# Editing a nanobody against a YolD-like protein

The target was a YolD-like family protein from Bacillaceae.

Target sequence: MIRDRGLKKWKGFFMPEHISMLNKCYVDGKKLKKPVIDEQEFEEIGVIVMESLNYLVQIKLTVWQEGYFKYHSGVVSKVDQLMKYILLEIEGRNERIMIGNITGAERI

Starting nanobody, numbered sequentially along the chain: QLQLQESGPGLVKPSETLSLTCTVSGGSVSDIRYQWGWIRQPPGKGLEWIGHINYNGYTKYNPSLENRVTISVDTSKNQFSLKLSSVTAADTAVYYCARIRLLFFSGVEVDDRGQGTLVTVSS

Modelled complex:
Amino acid sequence: MIRDRGLKKWKGFFMPEHISMLNKCYVDGKKLKKPVIDEQEFEEIGVIVMESLNYLVQIKLTVWQEGYFKYHSGVVSKVDQLMKYILLEIEGRNERIMIGNITGAERI
Amino acid sequence: QLQLQESGPGLVKPSETLSLTCTVSGGSVSDIRYQWGWIRQPPGKGLEWIGHINYNGYTKYNPSLENRVTISVDTSKNQFSLKLSSVTAADTAVYYCARIRLLFFSGVEVDDRGQGTLVTVSS
């Protein structure tokens, strides 16, 4: 039996090899009057997006674009945290969506 | 208070199937905010993801294991399980079950985990 001071629980532990440091600034300031998304809302959006990426399930995104809310449904094929965008595959085509413009996500 | 507890045989013969169950209390495997995962640590080595499952039963597996692994969820018992087939000595490890969150940062946050259970593959 291997039991030491024993990490009975690892809260906040991230498993993959590394995680790029990103902060709230991924909300790009170039978009005028973007809706403010609080930290909890952003985390909820993130889980839904990442579920689509990991499980290949279709989701609906609400995107603030040029002063309008637009809705896109598809499967997330890529998340690029360095360049701050995702690719959403819609009927065989990829739509590039800036992470900072995503204001909502829904499971379908 | 959330608790996760691994259970299953500690000794498995080569070529057989390793089978573990995680019993969740103080929380629900149906909670849409979380996913449920299995992690292992071979002796003297780092942690290795095995895979994870969400409340709907969708799974993602480590590509190196995906041909041999099945993760399932039983909402009526508030449990999720691991089966790893065709085991060899290389599968000897401490196995942990975990509640996780998938995050934009391309990582997987381990929100909580069990204490781990040693499974030895030996004749």

Every structure and effect described here was computed, with designs judged by their predicted interfaces and nothing measured.

## 1. I32H

The edit I32H pushed predicted binding upward. Binder residue 32, in CDR1, hydrogen-bonded to target R107 through its backbone both before and after, so that contact did not explain the gain. The pose shifted, perhaps letting the nanobody sit more favorably. H32 was carried forward in the running best.

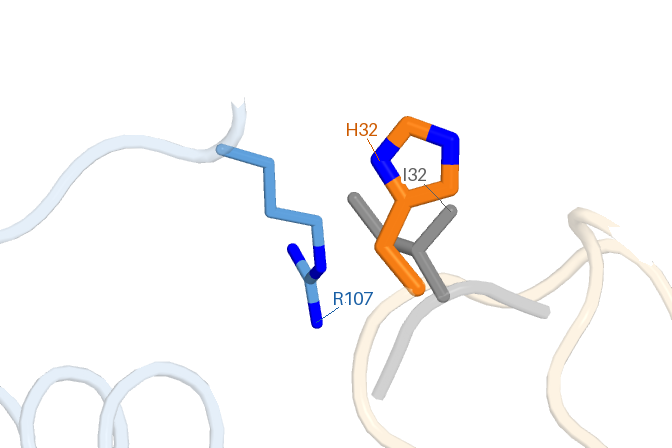
I32H beside target R107, with the old side chain gray, the new one orange and target residues blue, as in all the close-ups. Dashes in these pictures mark polar contacts in a single prediction; the text counts only contacts that most of the models share.

## 2. L102H and F104N

Carrying L102H and F104N in CDR3, the binder was predicted to be far weaker than the running best. L102 had rested against target M50, E51, N54 and Y55, and F104 against a hydrophobic patch formed by target F42, I45, G46, V49 and I99. The variant could not be placed reliably. Polar side chains probably suited these surfaces poorly, though neither edit was tested alone.

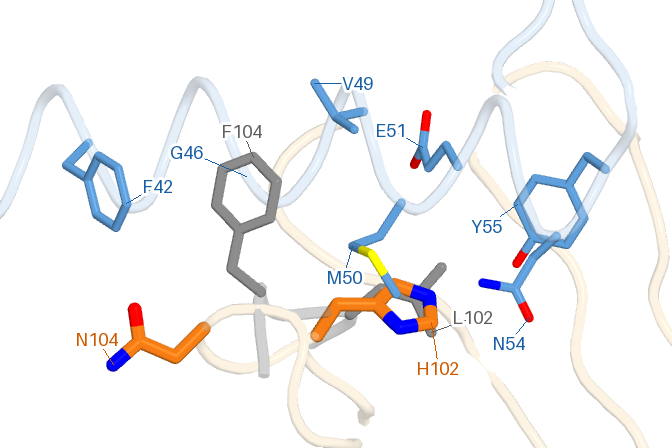
L102H and F104N laid onto the earlier pose, near target F42, V49, M50 and Y55.

## 3. L103S and F105T

With L103S and F105T, the modelled association with the target seemed to improve. In CDR3, L103 had only grazed target V47 and M50, and serine made similarly faint contact with E43, M50 and Q81. Binder F105 had leaned on target Q81, whereas threonine just brushed F42 and Q81. Small polar residues may have suited these lightly engaged positions better than large greasy ones. Both edits joined the running best.

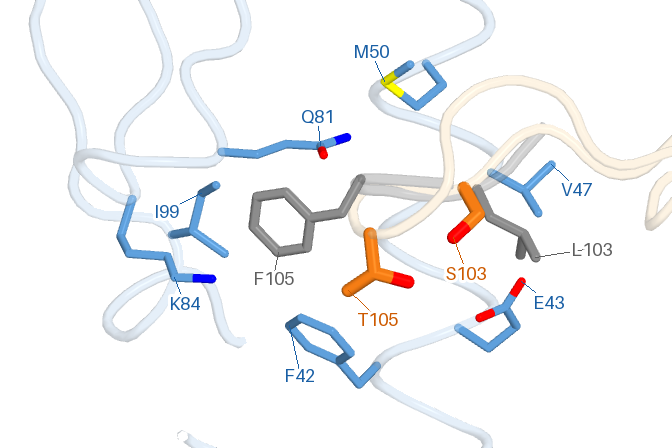
L103S and F105T near target F42, E43, V47, M50 and Q81.

## 4. T59I and F104W

The variant with T59I and F104W was predicted to engage the target less strongly than the running best did. Binder position 59, in CDR2, hardly reached target Y55 with either side chain. W104 covered the hydrophobic patch and added target M50, but lacked the backbone hydrogen bond that F104 had made to Q81.

Elsewhere, binder H32 and Q35 lost their hydrogen bonds to target R107 and E51, while binder Y55 traded packing against R107 for a hydrogen bond. The lost bonds may have outweighed the gains, but the cost could not be assigned to one edit. Neither was kept.

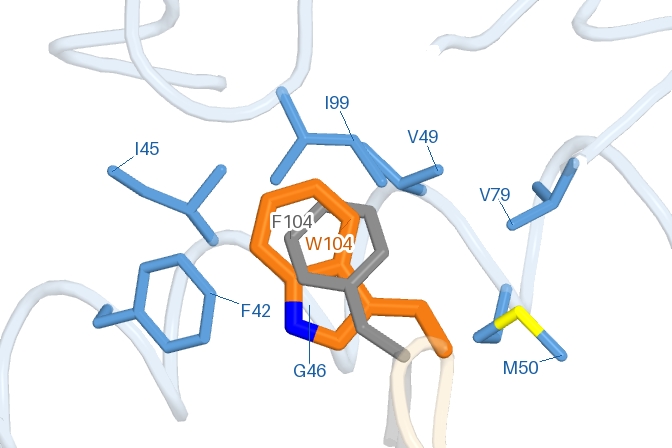
F104W among target F42, I45, G46, V49, M50 and I99.

## 5. L102I and F104L

Together, L102I and F104L drove predicted binding sharply downward, and no dependable pose emerged. Both CDR3 positions stayed hydrophobic, which suggested that shape mattered too. Isoleucine branches closer to the backbone than leucine and may have fitted poorly beside target M50, while leucine at 104 lacked the broad ring that had covered the hydrophobic patch.

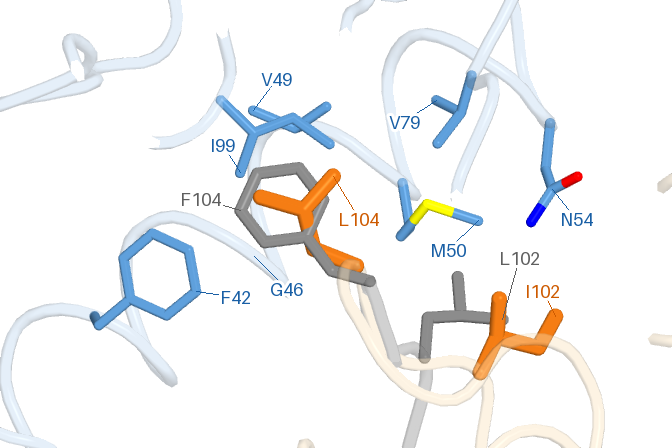
L102I and F104L near target F42, V49, M50, N54 and I99.

## 6. S103T

Carrying S103T, the binder was probably no different from the running best in predicted strength. S103 had skimmed target E43, M50 and Q81, and threonine skimmed only M50. An extra methyl group apparently mattered little at so loose a contact. Serine stayed.

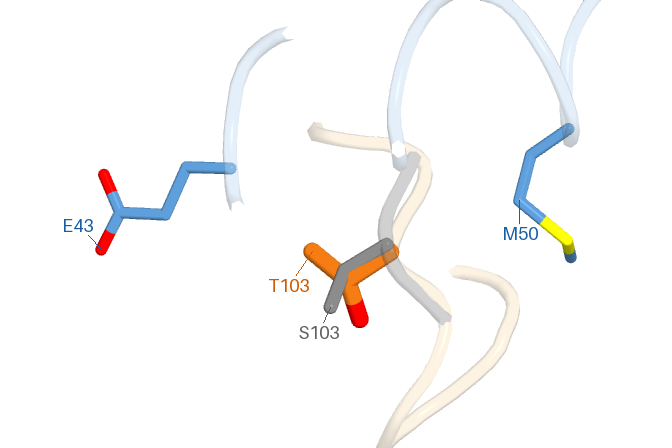
S103T beside target E43 and M50.

## 7. Y58I and K60Y

With Y58I and K60Y in CDR2, the computed association seemed to deteriorate severely. Binder Y58 had lain against target Y55 and V57, and K60 against target N54 and Y55. The variant had no trustworthy pose from which to read new contacts. Removing one ring and adding another nearby may have spoiled the fit around the target's tyrosine.

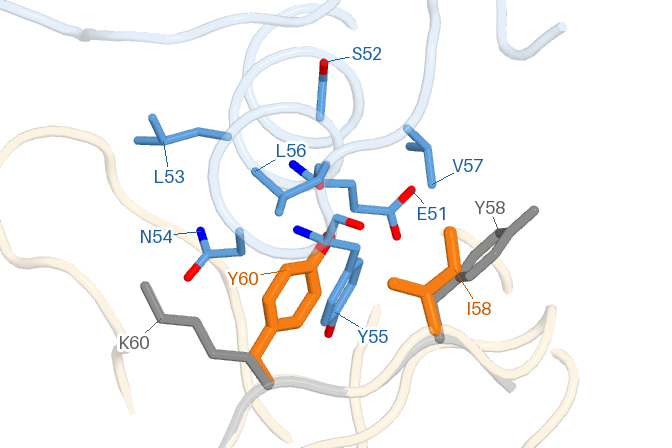
Y58I and K60Y laid onto the earlier pose, near target N54, Y55 and V57.

## 8. L102F

The L102F variant engaged the target less strongly in the prediction than the running best did. Phenylalanine kept leucine's contacts with target M50, E51 and N54 and also reached target Y55. However, the pose shifted: binder Y55 gained a hydrogen bond to target R107, and binder Q35 lost its bond to target E51. The larger ring seemed to fit only at a neighbor's expense, and leucine was retained.

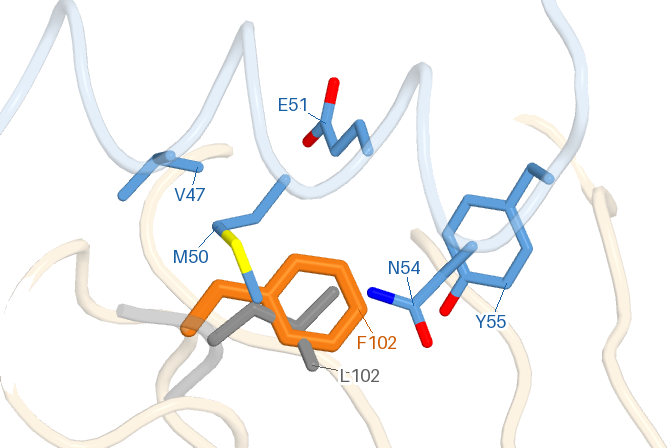
L102F near target M50, E51, N54 and Y55, with the old binder laid onto the new pose.

## 9. V29I and Q35G

The CDR1 edits V29I and Q35G sent predicted binding steeply downward, leaving the pose uncertain. V29 had made no consistent contact with the target, whereas Q35 had hydrogen-bonded to target E51 and rested on target Y55. Glycine has no side chain to do either job, making Q35G the likelier cause, although an effect of V29I on the loop could not be excluded.

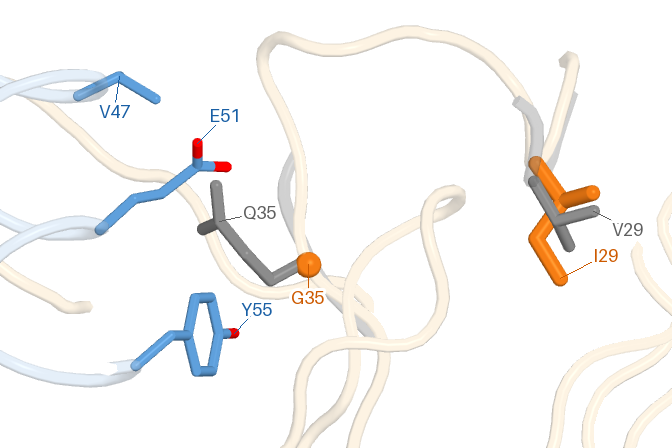
V29I and Q35G laid onto the earlier pose, with target V47, E51 and Y55.

## 10. N54Y and K60N

Carrying N54Y and K60N in CDR2, the binder was expected to be much weaker than the running best. Both original residues had touched target Y55, and K60 also target N54. The variant adopted a different pose, with binder Y54 against target L53 and K78, N60 hydrogen-bonded to K78, and both bonded to the backbone of target V79. These new bonds apparently did not make up for the original arrangement.

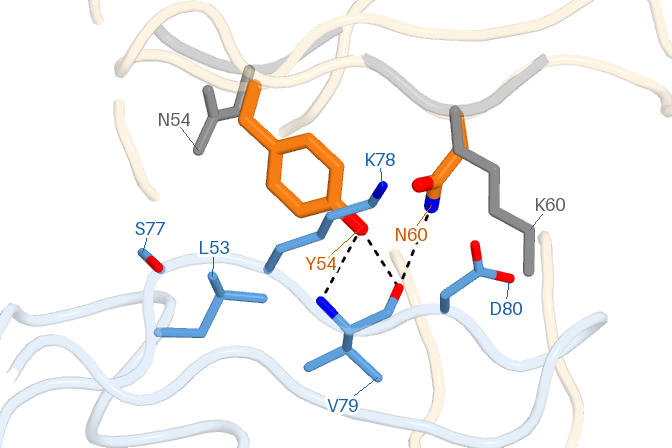
N54Y and K60N near target L53, K78 and V79, with the old binder laid onto the new pose.

## 11. R33N and K60Y

With R33N and K60Y, the modelled association seemed to deteriorate. In CDR1, R33 had only brushed target V47, and asparagine made equally slight contact with E44 and V47. Tyrosine at binder position 60 kept lysine's contact with target Y55 but lost target N54. That loss may have contributed, as may the removal of positive charge facing a glutamate-rich helix.

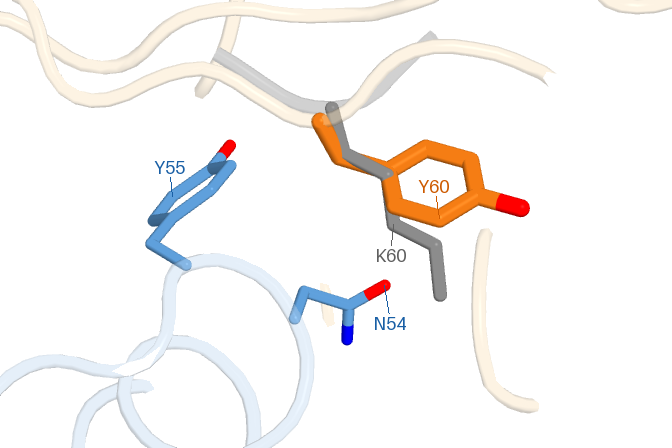
K60Y beside target N54 and Y55.

## 12. L102E and S103K

The variant with L102E and S103K was predicted to engage the target far less strongly than the running best did, and its placement was unresolved. S103 had contributed little contact, but L102 had nestled against target M50, E51 and N54. Glutamate there would replace nonpolar packing with a negative charge beside E51, a plausible penalty, though the lysine could have added to it.

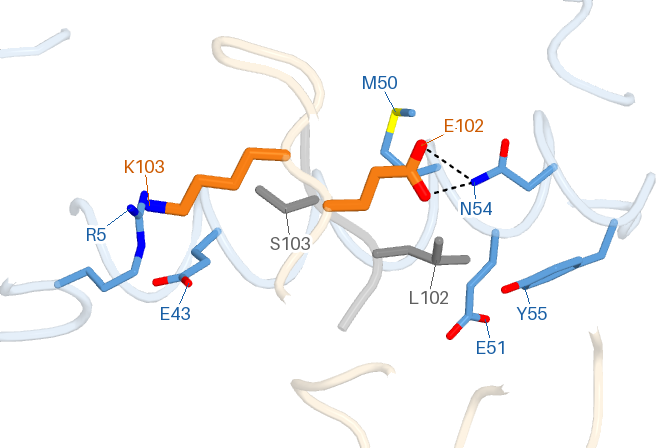
L102E and S103K near target E43, M50, E51 and N54.

## 13. T105G and S106G

Basically, T105G and S106G pushed predicted binding a long way downward. T105 had lightly touched target F42 and Q81, and S106 only Q81. In a shifted pose, G105 grazed Q81 and G106 grazed M50. Such faint contacts did not explain so large a drop. Consecutive glycines may have made CDR3 too flexible to hold F104 in place.

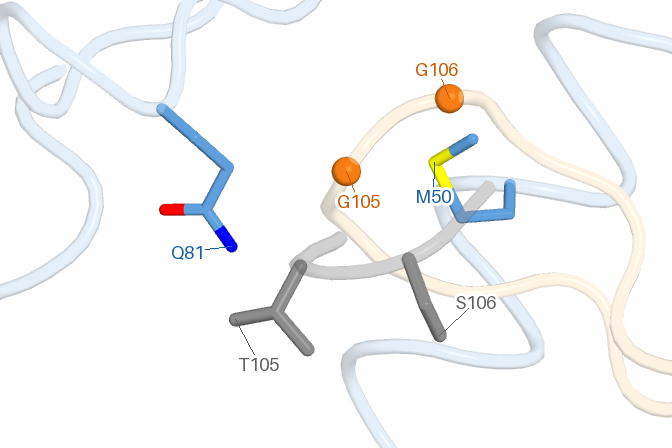
T105G and S106G near target M50 and Q81, with the old binder laid onto the new pose.

## 14. R33W and F104W

Carrying R33W and F104W, the binder was predicted to be far stronger than the running best. Where R33 had scarcely met target V47, W33 lay against E43, E44 and V47, probably covering the valine and the glutamates' carbon stems. W104 kept phenylalanine's contacts, including the backbone hydrogen bond to target Q81, and extended to M50 and I102. Binder N54 and R101 also gained packing against target E51 and V47, respectively.

F104W had been part of a losing pair in step 4, so its value may have depended on its partner, or W33 may have supplied most of the gain. Both tryptophans entered the running best.

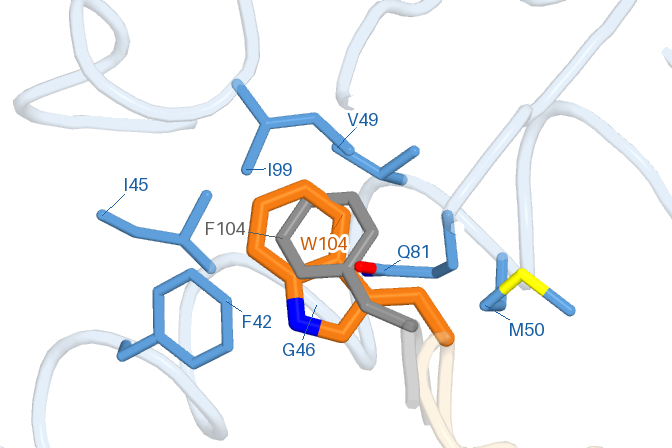
F104W among target F42, I45, V49, M50, Q81 and I99.

## 15. W33L and K60N

With W33L and K60N, the computed association seemed to deteriorate greatly, and the pose shifted. Leucine retained target E44 but gave up E43 and V47. Binder K60 had both hydrogen-bonded to target N54 and packed against it; asparagine bonded to that residue's backbone and packed only against target Y55. Both smaller side chains covered less of the helix, a likely reason for the decline.

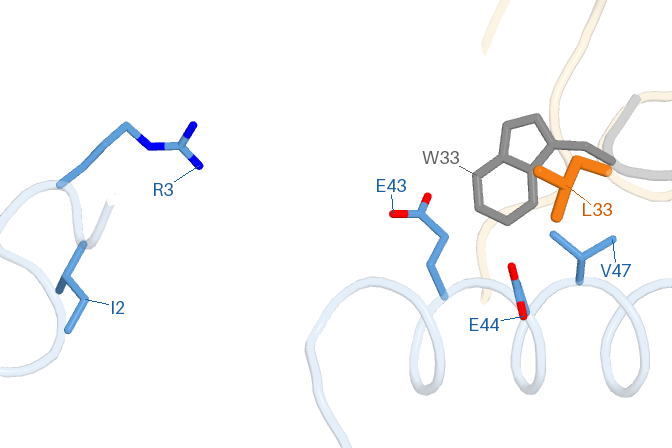
W33L near target E43, E44 and V47.

## 16. Y34P and W104F

The variant with Y34P and W104F engaged the target far less strongly in the prediction than the running best did, and yielded no reliable pose. W104 had spanned the hydrophobic patch, but phenylalanine had served there in earlier designs. Suspicion therefore fell on Y34P: although binder Y34 had no stable target contact, proline could have distorted the backbone between W33 and Q35.

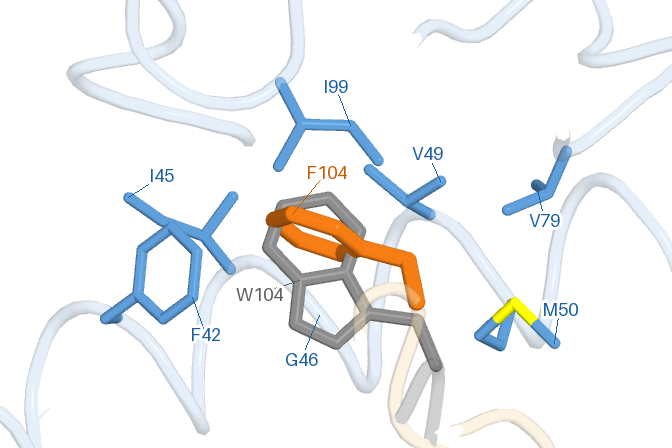
W104F among target F42, I45, V49, M50 and I99.

## 17. H32Y and Q35Y

The edits H32Y and Q35Y pushed predicted binding far downward, and the binder could not be positioned with confidence. H32 had bonded to target R107 through its backbone, which tyrosine could in principle also do. A bulky ring seemed less able to reproduce the fit of Q35 against target E51 and Y55, though the edits were not separated. Neither was kept.

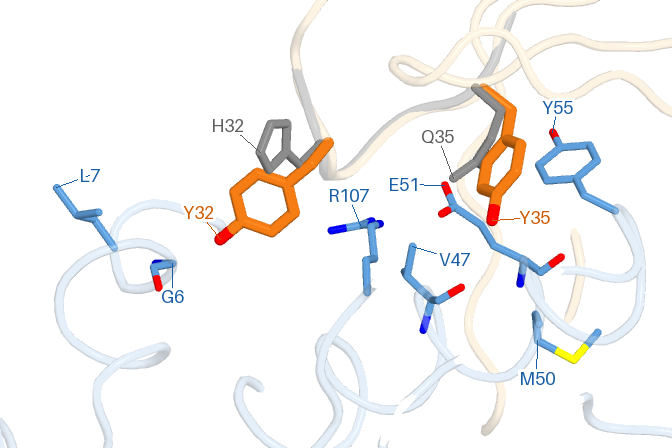
H32Y and Q35Y laid onto the earlier pose, near target E51, Y55 and R107.

## The final design and what the target favors

The best design came from step 14 and carried I32H, R33W, L103S, F104W and F105T. It was predicted to bind far better than the start, with a confidently modelled interface.

Final sequence: QLQLQESGPGLVKPSETLSLTCTVSGGSVSDHWYQWGWIRQPPGKGLEWIGHINYNGYTKYNPSLENRVTISVDTSKNQFSLKLSSVTAADTAVYYCARIRLSWTSGVEVDDRGQGTLVTVSS

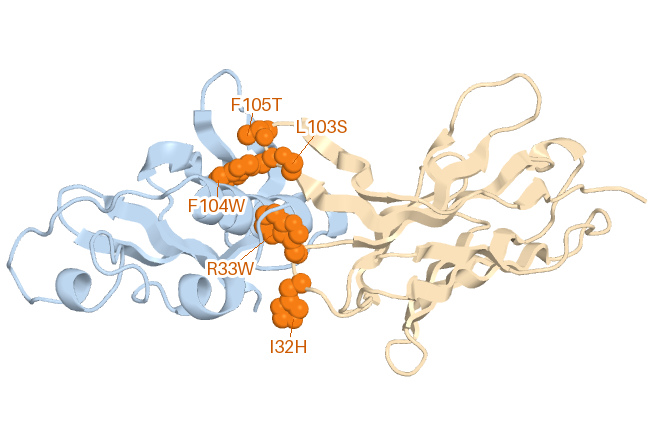
The final complex, with the target pale blue, the binder pale orange and side chains that differ from the start as orange spheres.

The predictions favored a binder that covered the target's helix from F42 to Y55. In CDR3, that meant a large aromatic at 104 on the hydrophobic patch, leucine at 102 beside target M50, and small polar residues at 103 and 105. Target E43 received a hydrogen bond from T105 and a salt bridge from R101, which was never varied.

In CDR1, they favored histidine at 32, tryptophan at 33 paired with W104, and glutamine at 35 bonding to target E51. In CDR2, they favored keeping binder H52, N54, Y58 and K60 around target Y55, with the lysine also reaching target N54 and the binder's own Y55 resting on target R107.

Most of these preferences came from paired edits. Within that limit, the predictions argued against polar or reshaped side chains at 102, smaller ones at 104, and replacing Q35 or K60. They also disfavored variants with proline at 34 or glycines at 105 and 106, positions that made little contact before those edits but may have held the contacting residues in place.